The site on this target, a universal stress protein from Flavobacteriaceae, mixes aliphatic and aromatic side chains with amides, hydroxyls and positive charges, spread over helices and loops. A binder must cover the nonpolar surface without stranding polar groups that would otherwise hydrogen-bond to water.

Target sequence: METKKVLIPTDFSVKSLELVRKTIEGSEKGALEIVLLHGVYLSNSITDLLFFSKTRMIKELQTDEFTEAINVLRNKYPIKLDSLHVDLITSKNKAYFMNYVEAARIDEIVVPQKDFLDFKKVKGFNTLPLFGACGIPCTYLDFEGQMEGTEMGKAQFANVFLTGIK

Starting binder, a nanobody (VHH): QVQLQESGGGLVQPGGSLRLSCAASGSISSINIRGWYRQAPGKQREQVATINIDDRTEYADSVKGRFTISRDNAKNTVYLQMNSLKPEDTAVYYCNALFWESHFRLSLSWGQGTQVTVSS

The two are predicted to dock like this:
């Protein structure tokens, strides 16, 4: 009945969307609202920031492959996945993050295994240290050997989800 | 919305010091950058100093070594310590704050300004 809002970190890789799939498949009841979170530092120039658009930056960071993989997720889970969108945080400041999760009404945070995501590849920062200190329940996910060292393309992602490959 | 109030301006002799204060109220947890700007008569408003949420600071070349921006989070106040003041520092000083008005929009609020006059 009630939807649950889940914060899931992303590095904009197709691989990172396995966190979404596993969260959906492991969820008991109700629909999920998913926020895919990435951390970026902003310019220190107020002039530059007056023209900042979070939407534009998210579009610049999303590849066509990532976007299509999101569409695969929406198509596979039309009822369970109530919404999925990408958002940015712009500082490692703990008070800022706590205010963000409160304002966004986050119910749960998914934490992947160390090194599952590569934040530096997309010029982001590691958001994981923020998650443990904010008082929101964390769910830890581990992908034992399955996704190791492999960049997943759109076709592979769709194949995994649509065919049920284990 | 963020509301800002400056104080601490006044008349000072060359070589003197002043400390300006800028108190913030409203949606203060959403503030990303706070700054000090100044406008002398007949001139455009110029950046003096900024401090962001991560305590990174920037200064105009004309004030480096003489001015210091700082923050007191308990009072939600940003300060501009101005030392070794020169007649050229005479201006109306404004503080501002860049803040998240919504999930997707940064907005800028300004204070009303405080006069600083450096003359003998």
């Amino acid at each position: 009945m009630e939807t649950k809002k889940v914060l899931i970190p992303t590095d904009f890789s197709v691989k990172s969307l396995e966190l979404v799939r596993k969260t959906i498949e492991g969820s008991e009841k109700g629909a999920l609202e998913i926020v895919l979170l990435h951390g970026v530092y902003l310019s220190n120039s107020i002039t530059d920031l007056l023209f900042f658009s979070k939407t534009r930056m998210i579009k610049e960071l999303q590849t066509d492959e990532f976007t299509e993989a999101i569409n695969v997720l929406r198509n596979k889970y039309p009822i369970k996945l109530d919404s999925l969108h990408v958002d940015l945080i712009t500082s490692k400041n703990k008070a800022y993050f706590m205010n963000y999760v409160e304002a966004a009404r986050i119910d749960e945070i998914v934490v992947p295994q160390k090194d599952f995501l590569d934040f530096k590849k997309v010029k982001g920062f590691n958001t994981l240290p923020l998650f443990g200190a904010c008082g929101i329940p964390c769910t830890y996910l581990d992908f034992e050997g399955q996704m190791e060292g492999t960049e997943m393309g759109k076709a592979q992602f769709a194949n995994v989800f649509l065919t049920g490959i284990k | 919305q963020v509301q800002l109030q400056e104080s601490g301006g006044g008349l000072v002799q060359p070589g003197g010091s002043l400390r300006l204060s800028c108190a913030a109220s409203g949606s203060i947890s959403s503030i990303n950058i706070r700054g000090w700007y100044r406008q002398a008569p007949g001139k455009q408003r110029e950046q003096v100093a900024t401090i962001n949420i991560d305590d990174r600071t920037e200064y105009a070349d004309s004030v480096k070594g003489r001015f210091t921006i700082s923050r007191d989070n308990a009072k939600n106040t940003v300060y501009l310590q101005m030392n070794s003041l020169k007649p050229e520092d005479t201006a109306v000083y404004y503080c501002n704050a860049l803040f998240w008005e919504s999930h997707f929009r940064l907005s800028l609020s300004w204070g009303q300004g405080t006069q600083v006059t450096v003359s003998s």

Residues are numbered sequentially along each chain, not by an antibody scheme. All structures and binding changes come from a model's prediction and assessment of each interface, not from measurement.

## Mutant 1: positions 56 and 98

The binder receives two changes, R to T at position 56 in CDR2 and L to W at position 98 in CDR3. Its R56 only grazes target N44, while L98 rests against target L49. Predicted affinity decreases sharply relative to the starting design. The model cannot place the mutant reliably; the bulky indole may crowd the L49 helix, but the two changes are not separated.

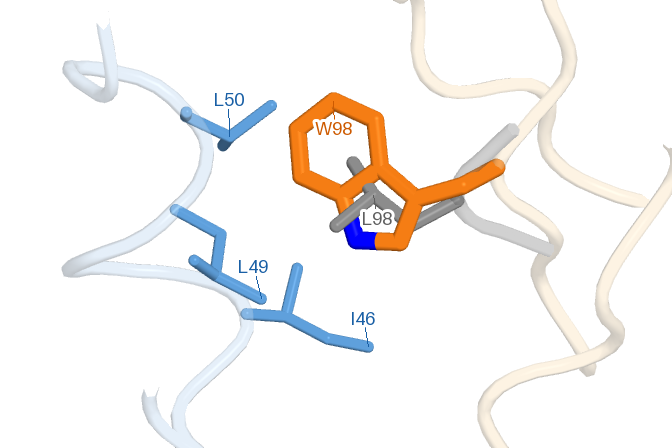
L to W at position 98, overlaid on the earlier pose near target I46, L49 and L50, with the old side chain gray, the new one orange and target residues blue. Dashes in these pictures mark polar contacts in a single prediction; only those that persist from model to model count as bonds in the text.

## Mutant 2: position 54

The change is D to N at position 54 in CDR2, where the aspartate hydrogen-bonds to target S91. Computed binding goes down steeply, and the binder's placement becomes uncertain. Asparagine is nearly the same size, so the carboxylate itself probably matters, perhaps as a stronger acceptor for the serine hydroxyl.

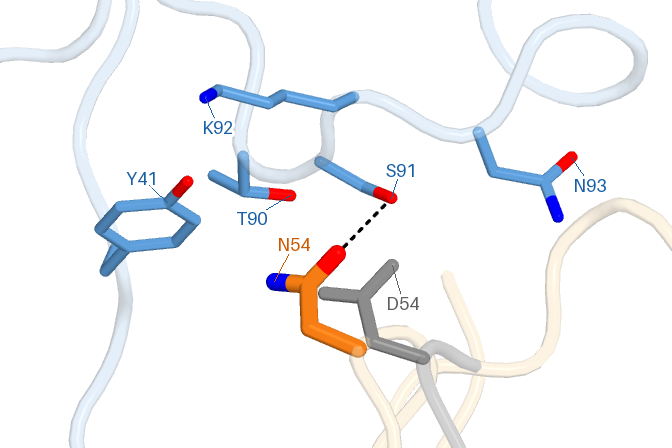
D to N at position 54, with target Y41 and T90 through N93.

## Mutant 3: position 56

Here the change is R to L at position 56, replacing the arginine that brushes target N44. It is predicted to be tolerated, with binding essentially unchanged, and is not carried forward. Leucine makes fuller contact with N44, but a hydrocarbon presumably gains little against a polar amide. The arginine's charge appears dispensable.

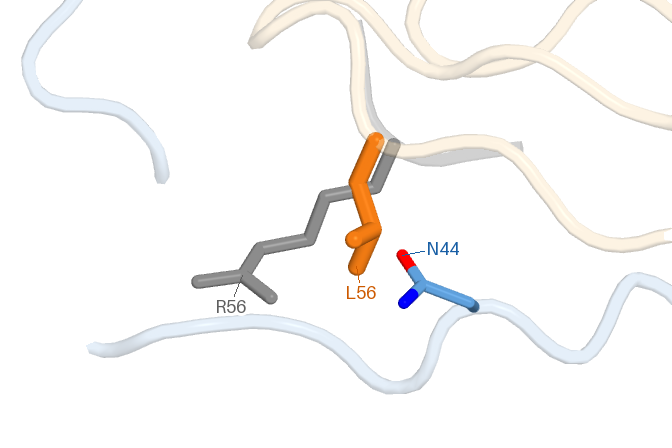
R to L at position 56, beside target N44.

## Mutant 4: positions 53 and 54

Two CDR2 neighbors change, I to F at position 53 and D to L at position 54. The isoleucine lies against target N93 and Y96, and the aspartate bonds to target S91. This mutant is a much poorer predicted binder, with no dependable bound structure. Losing the carboxylate could suffice, as mutant 2 suggests, so the phenylalanine cannot be judged.

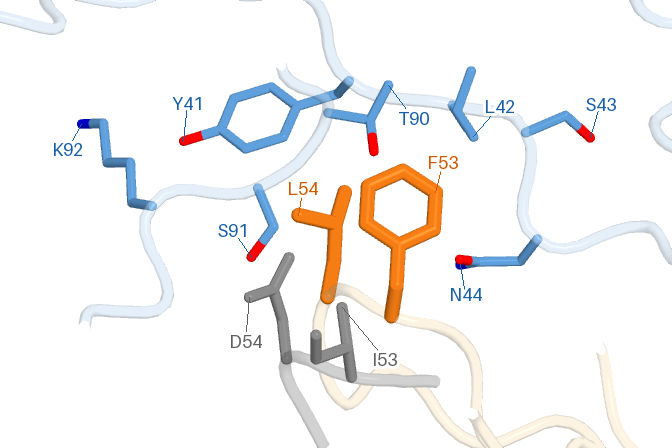
I to F at position 53 and D to L at position 54, overlaid on the earlier pose near target Y41 through N44 and T90 through K92.

## Mutant 5: positions 33 and 100

This mutant combines I to Y at position 33 in CDR1 with W to E at position 100 in CDR3. The isoleucine contacts target N44 and I46; the tryptophan contacts target F52 and K54. The binder becomes less likely to bind, by the model, and its orientation is unresolved. Glutamate gives up a broad ring surface and tyrosine adds bulk, so either could be responsible.

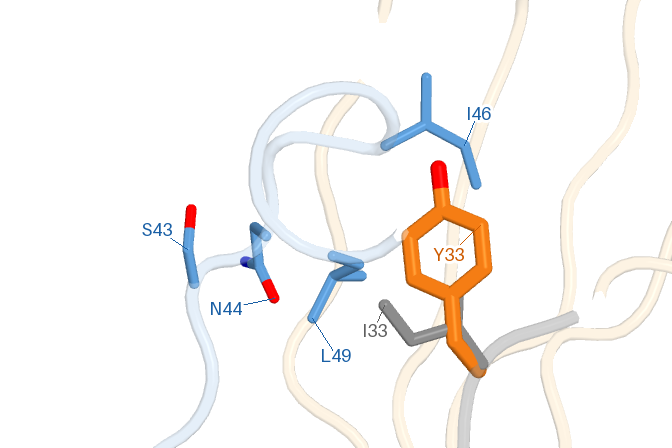
I to Y at position 33, with target S43, N44, I46 and L49.

## Mutant 6: positions 32 and 54

The changes are N to D at position 32 in CDR1 and D to L at position 54. The asparagine lightly touches target L42 and T90, and the aspartate is the partner of target S91. Together they are predicted to be severely damaging, and no trustworthy complex emerges. Leucine cannot keep the hydrogen bond, which may explain the loss whatever position 32 contributes.

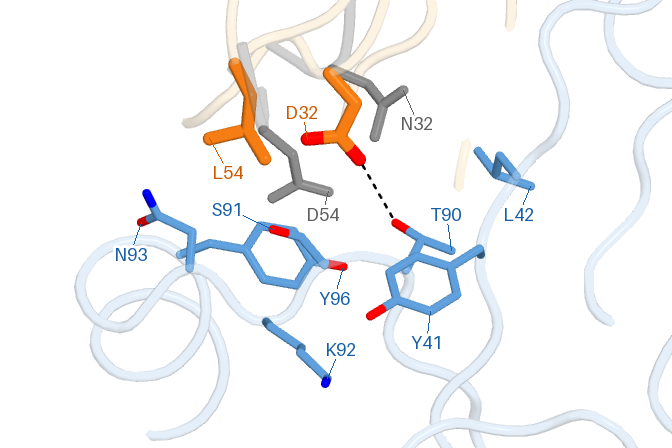
D to L at position 54 and N to D at position 32, among target Y41, L42, T90 through N93 and Y96.

## Mutant 7: positions 53 and 58

CDR2 takes I to T at position 53 and E to N at position 58, whose original residues meet target N93 and Y96, and target N44, respectively. A large decrease in predicted affinity follows, leaving the new contacts unknown. Threonine offers Y96 less hydrocarbon and asparagine removes a charge, but their effects cannot be told apart.

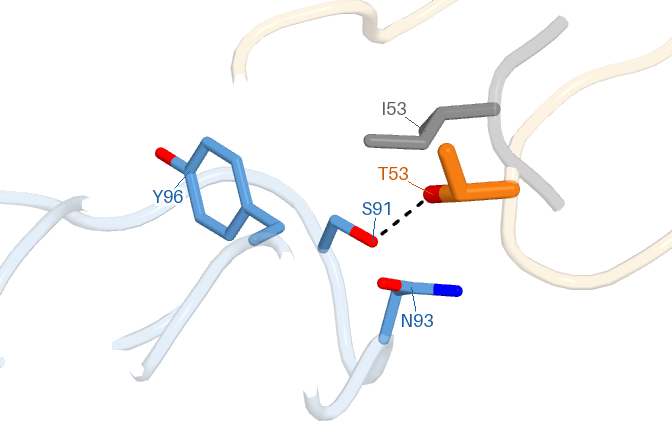
I to T at position 53, near target S91, N93 and Y96.

## Mutant 8: position 50

The single change is T to R at position 50 in CDR2, where threonine makes marginal contact with target N44 and I46. The result is a far poorer predicted binder that the model cannot dock with certainty. A long, charged side chain may not fit in the space the threonine occupies.

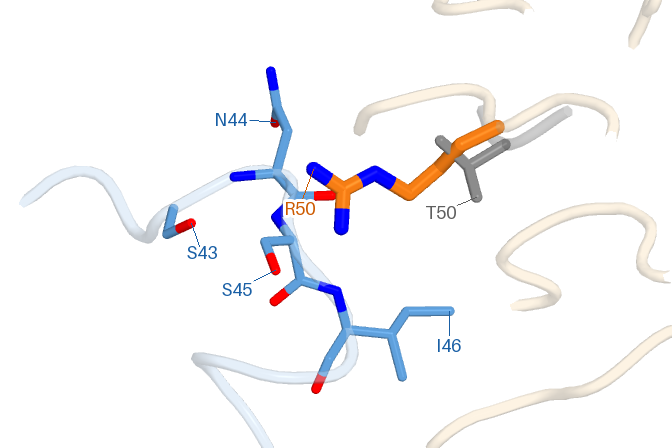
T to R at position 50, overlaid on the earlier pose near target S43 through I46.

## Mutant 9: position 53

The change I to P at position 53 replaces the side chain lying against target N93 and Y96. Computed binding goes down markedly, without a well-defined complex. Proline shortens the nonpolar reach, removes the backbone NH and restricts the loop, any of which might disturb CDR2.

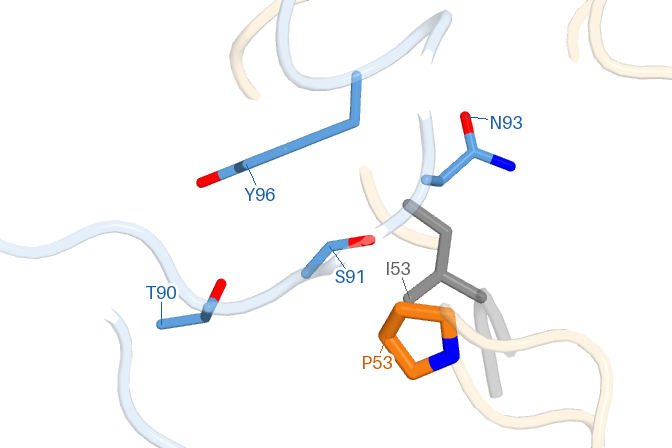
I to P at position 53, with target T90, S91, N93 and Y96.

## Mutant 10: position 100

In CDR3, the change is W to F at position 100, where the indole sits against target F52 and K54. By the model, this mutant is much less likely to bind, and its position is uncertain. Aromaticity alone seems insufficient; the larger ring system may be needed to span both residues. The contacts do not explain why mutant 5, with glutamate here, suffers less.

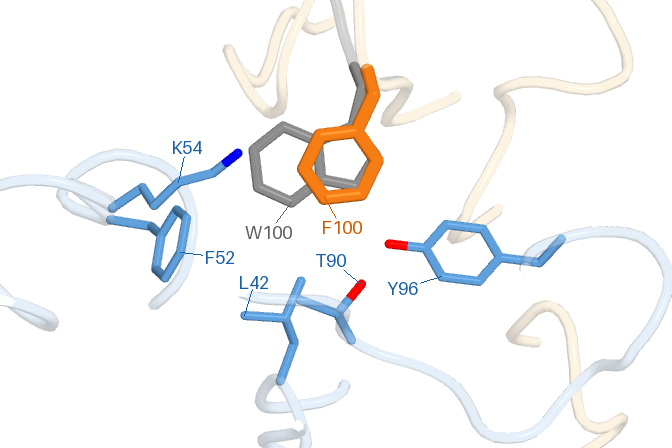
W to F at position 100, amid target L42, F52, K54, T90 and Y96.

## Mutant 11: position 50

The change T to A at position 50 trims the residue that skims target N44 and I46. It is predicted to be highly damaging, and no reliable arrangement is found. Such slight contacts do not account for this. Since both larger and smaller replacements fare badly, threonine may help shape the binder's own surface.

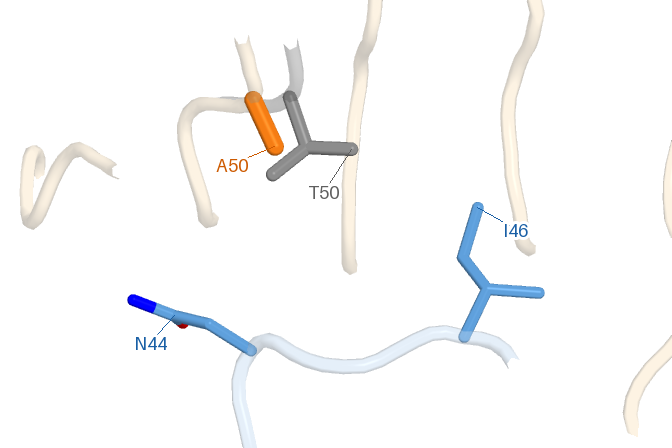
T to A at position 50, beside target N44 and I46.

## Mutant 12: position 106

The change is L to F at position 106 in CDR3, where leucine touches target F52. Predicted affinity increases greatly, and this mutant replaces the starting sequence as the best design so far. Phenylalanine keeps F52 and also reaches target L42 and L49, probably filling a hydrophobic patch that leucine only partly covers. Elsewhere, binder L98 gains contact with target L50. Binder I53 now touches target S91 and trades its packing against target N93 for a hydrogen bond from its own backbone.

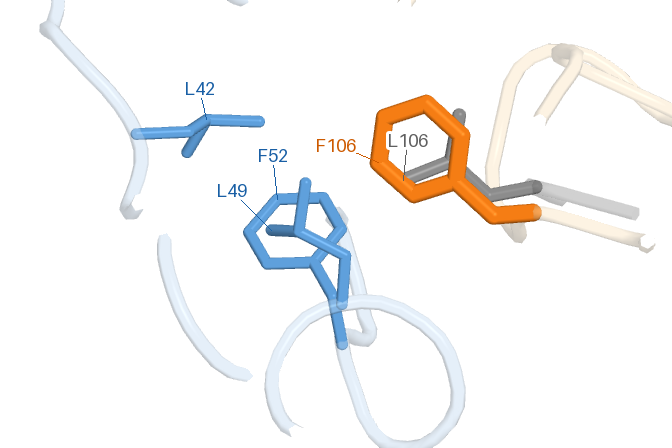
L to F at position 106, with target L42, L49 and F52.

## Mutant 13: positions 58 and 98

On the F106 background, the changes are E to S at position 58 and L to F at position 98. The glutamate now only grazes target N44, while the leucine nestles against target I46, L49 and L50. Computed binding goes far down from the best design so far, and the binding mode is unclear. A rigid ring may fit this helix less well than leucine, although the serine could contribute.

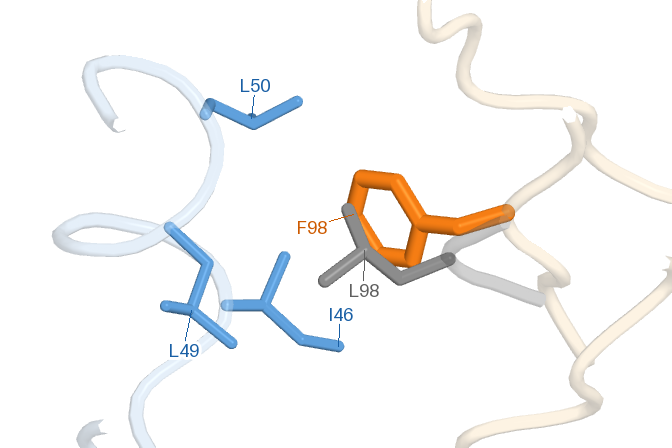
L to F at position 98, overlaid on the earlier pose near target I46, L49 and L50.

## Mutant 14: positions 53 and 98

The F106 design receives I to M at position 53 and L to Y at position 98. The isoleucine contacts target S91 and Y96 and bonds through its backbone to target N93; the leucine meets target I46, L49 and L50. Predicted affinity again decreases substantially, with no credible placement. Every aromatic tried at position 98 accompanies a large loss, suggesting limited room, though none is tested alone.

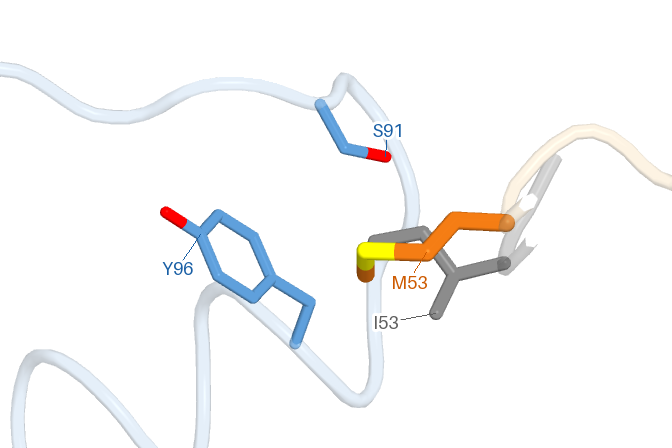
I to M at position 53, overlaid on the earlier pose near target S91 and Y96.

## Mutant 15: positions 32 and 104

The F106 design takes N to Y at position 32 and F to D at position 104 in CDR3. The asparagine brushes target L49 and T90, while the phenylalanine lies against target K54 and shares a backbone-to-backbone hydrogen bond with it. This mutant is a better predicted binder, and both changes are kept.

Binder Y32 contacts target L42, L49 and T90 and hydrogen-bonds to the T90 backbone. Binder D104 retains the K54 interactions, touches target S53, and adds hydrogen bonds to target S53 and T55 and to the backbone of K54 and T55. Tyrosine plausibly suits a nonpolar patch with a polar rim, and aspartate a cluster of donors, but neither can be credited alone. Binder R105 also comes close to target R56, a possible repulsion.

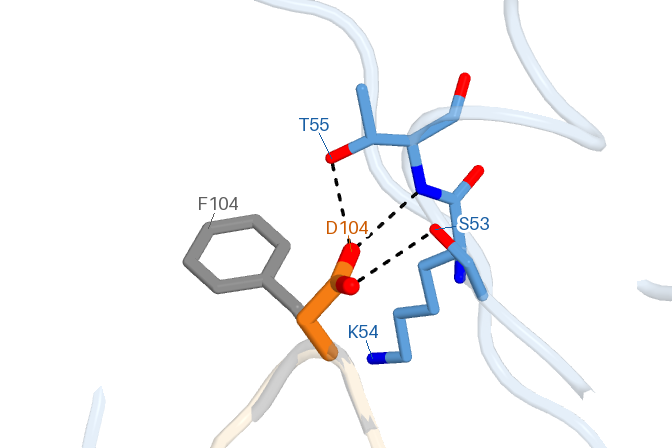
F to D at position 104, with target S53, K54 and T55.

## What the predictions favor

The best design overall carries Y32, D104 and F106. It is a far better predicted binder than the start, and its interface is modelled with confidence.

Final sequence: QVQLQESGGGLVQPGGSLRLSCAASGSISSIYIRGWYRQAPGKQREQVATINIDDRTEYADSVKGRFTISRDNAKNTVYLQMNSLKPEDTAVYYCNALFWESHDRFSLSWGQGTQVTVSS

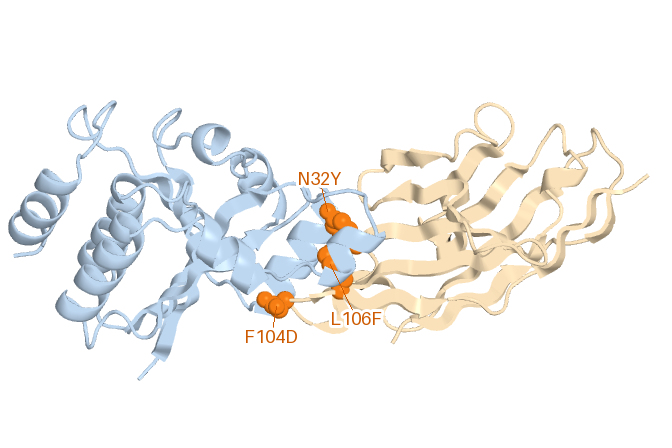
The final complex, with the target pale blue, the binder pale orange and the side chains that differ from the start as orange spheres.

The predictions favor broad nonpolar coverage of target L42, I46, L49, L50 and F52. The clearest gain is phenylalanine at binder position 106, alongside aliphatic I33, L98 and L108, with W100 spanning target F52 and K54. At the polar borders, they favor binder D54 for target S91, with I53 against target Y96 and N52 bonding to target N44. As a pair, binder Y32 and D104 are also favored, engaging target T90 and target S53 through T55, respectively.

In the binder, the predictions argue against neutralizing D54, shrinking W100, placing proline at position 53, or replacing T50 despite its slight contacts. Aromatics at position 98 are suspect on the evidence of paired changes only, and leucine at position 56 brings no computed benefit.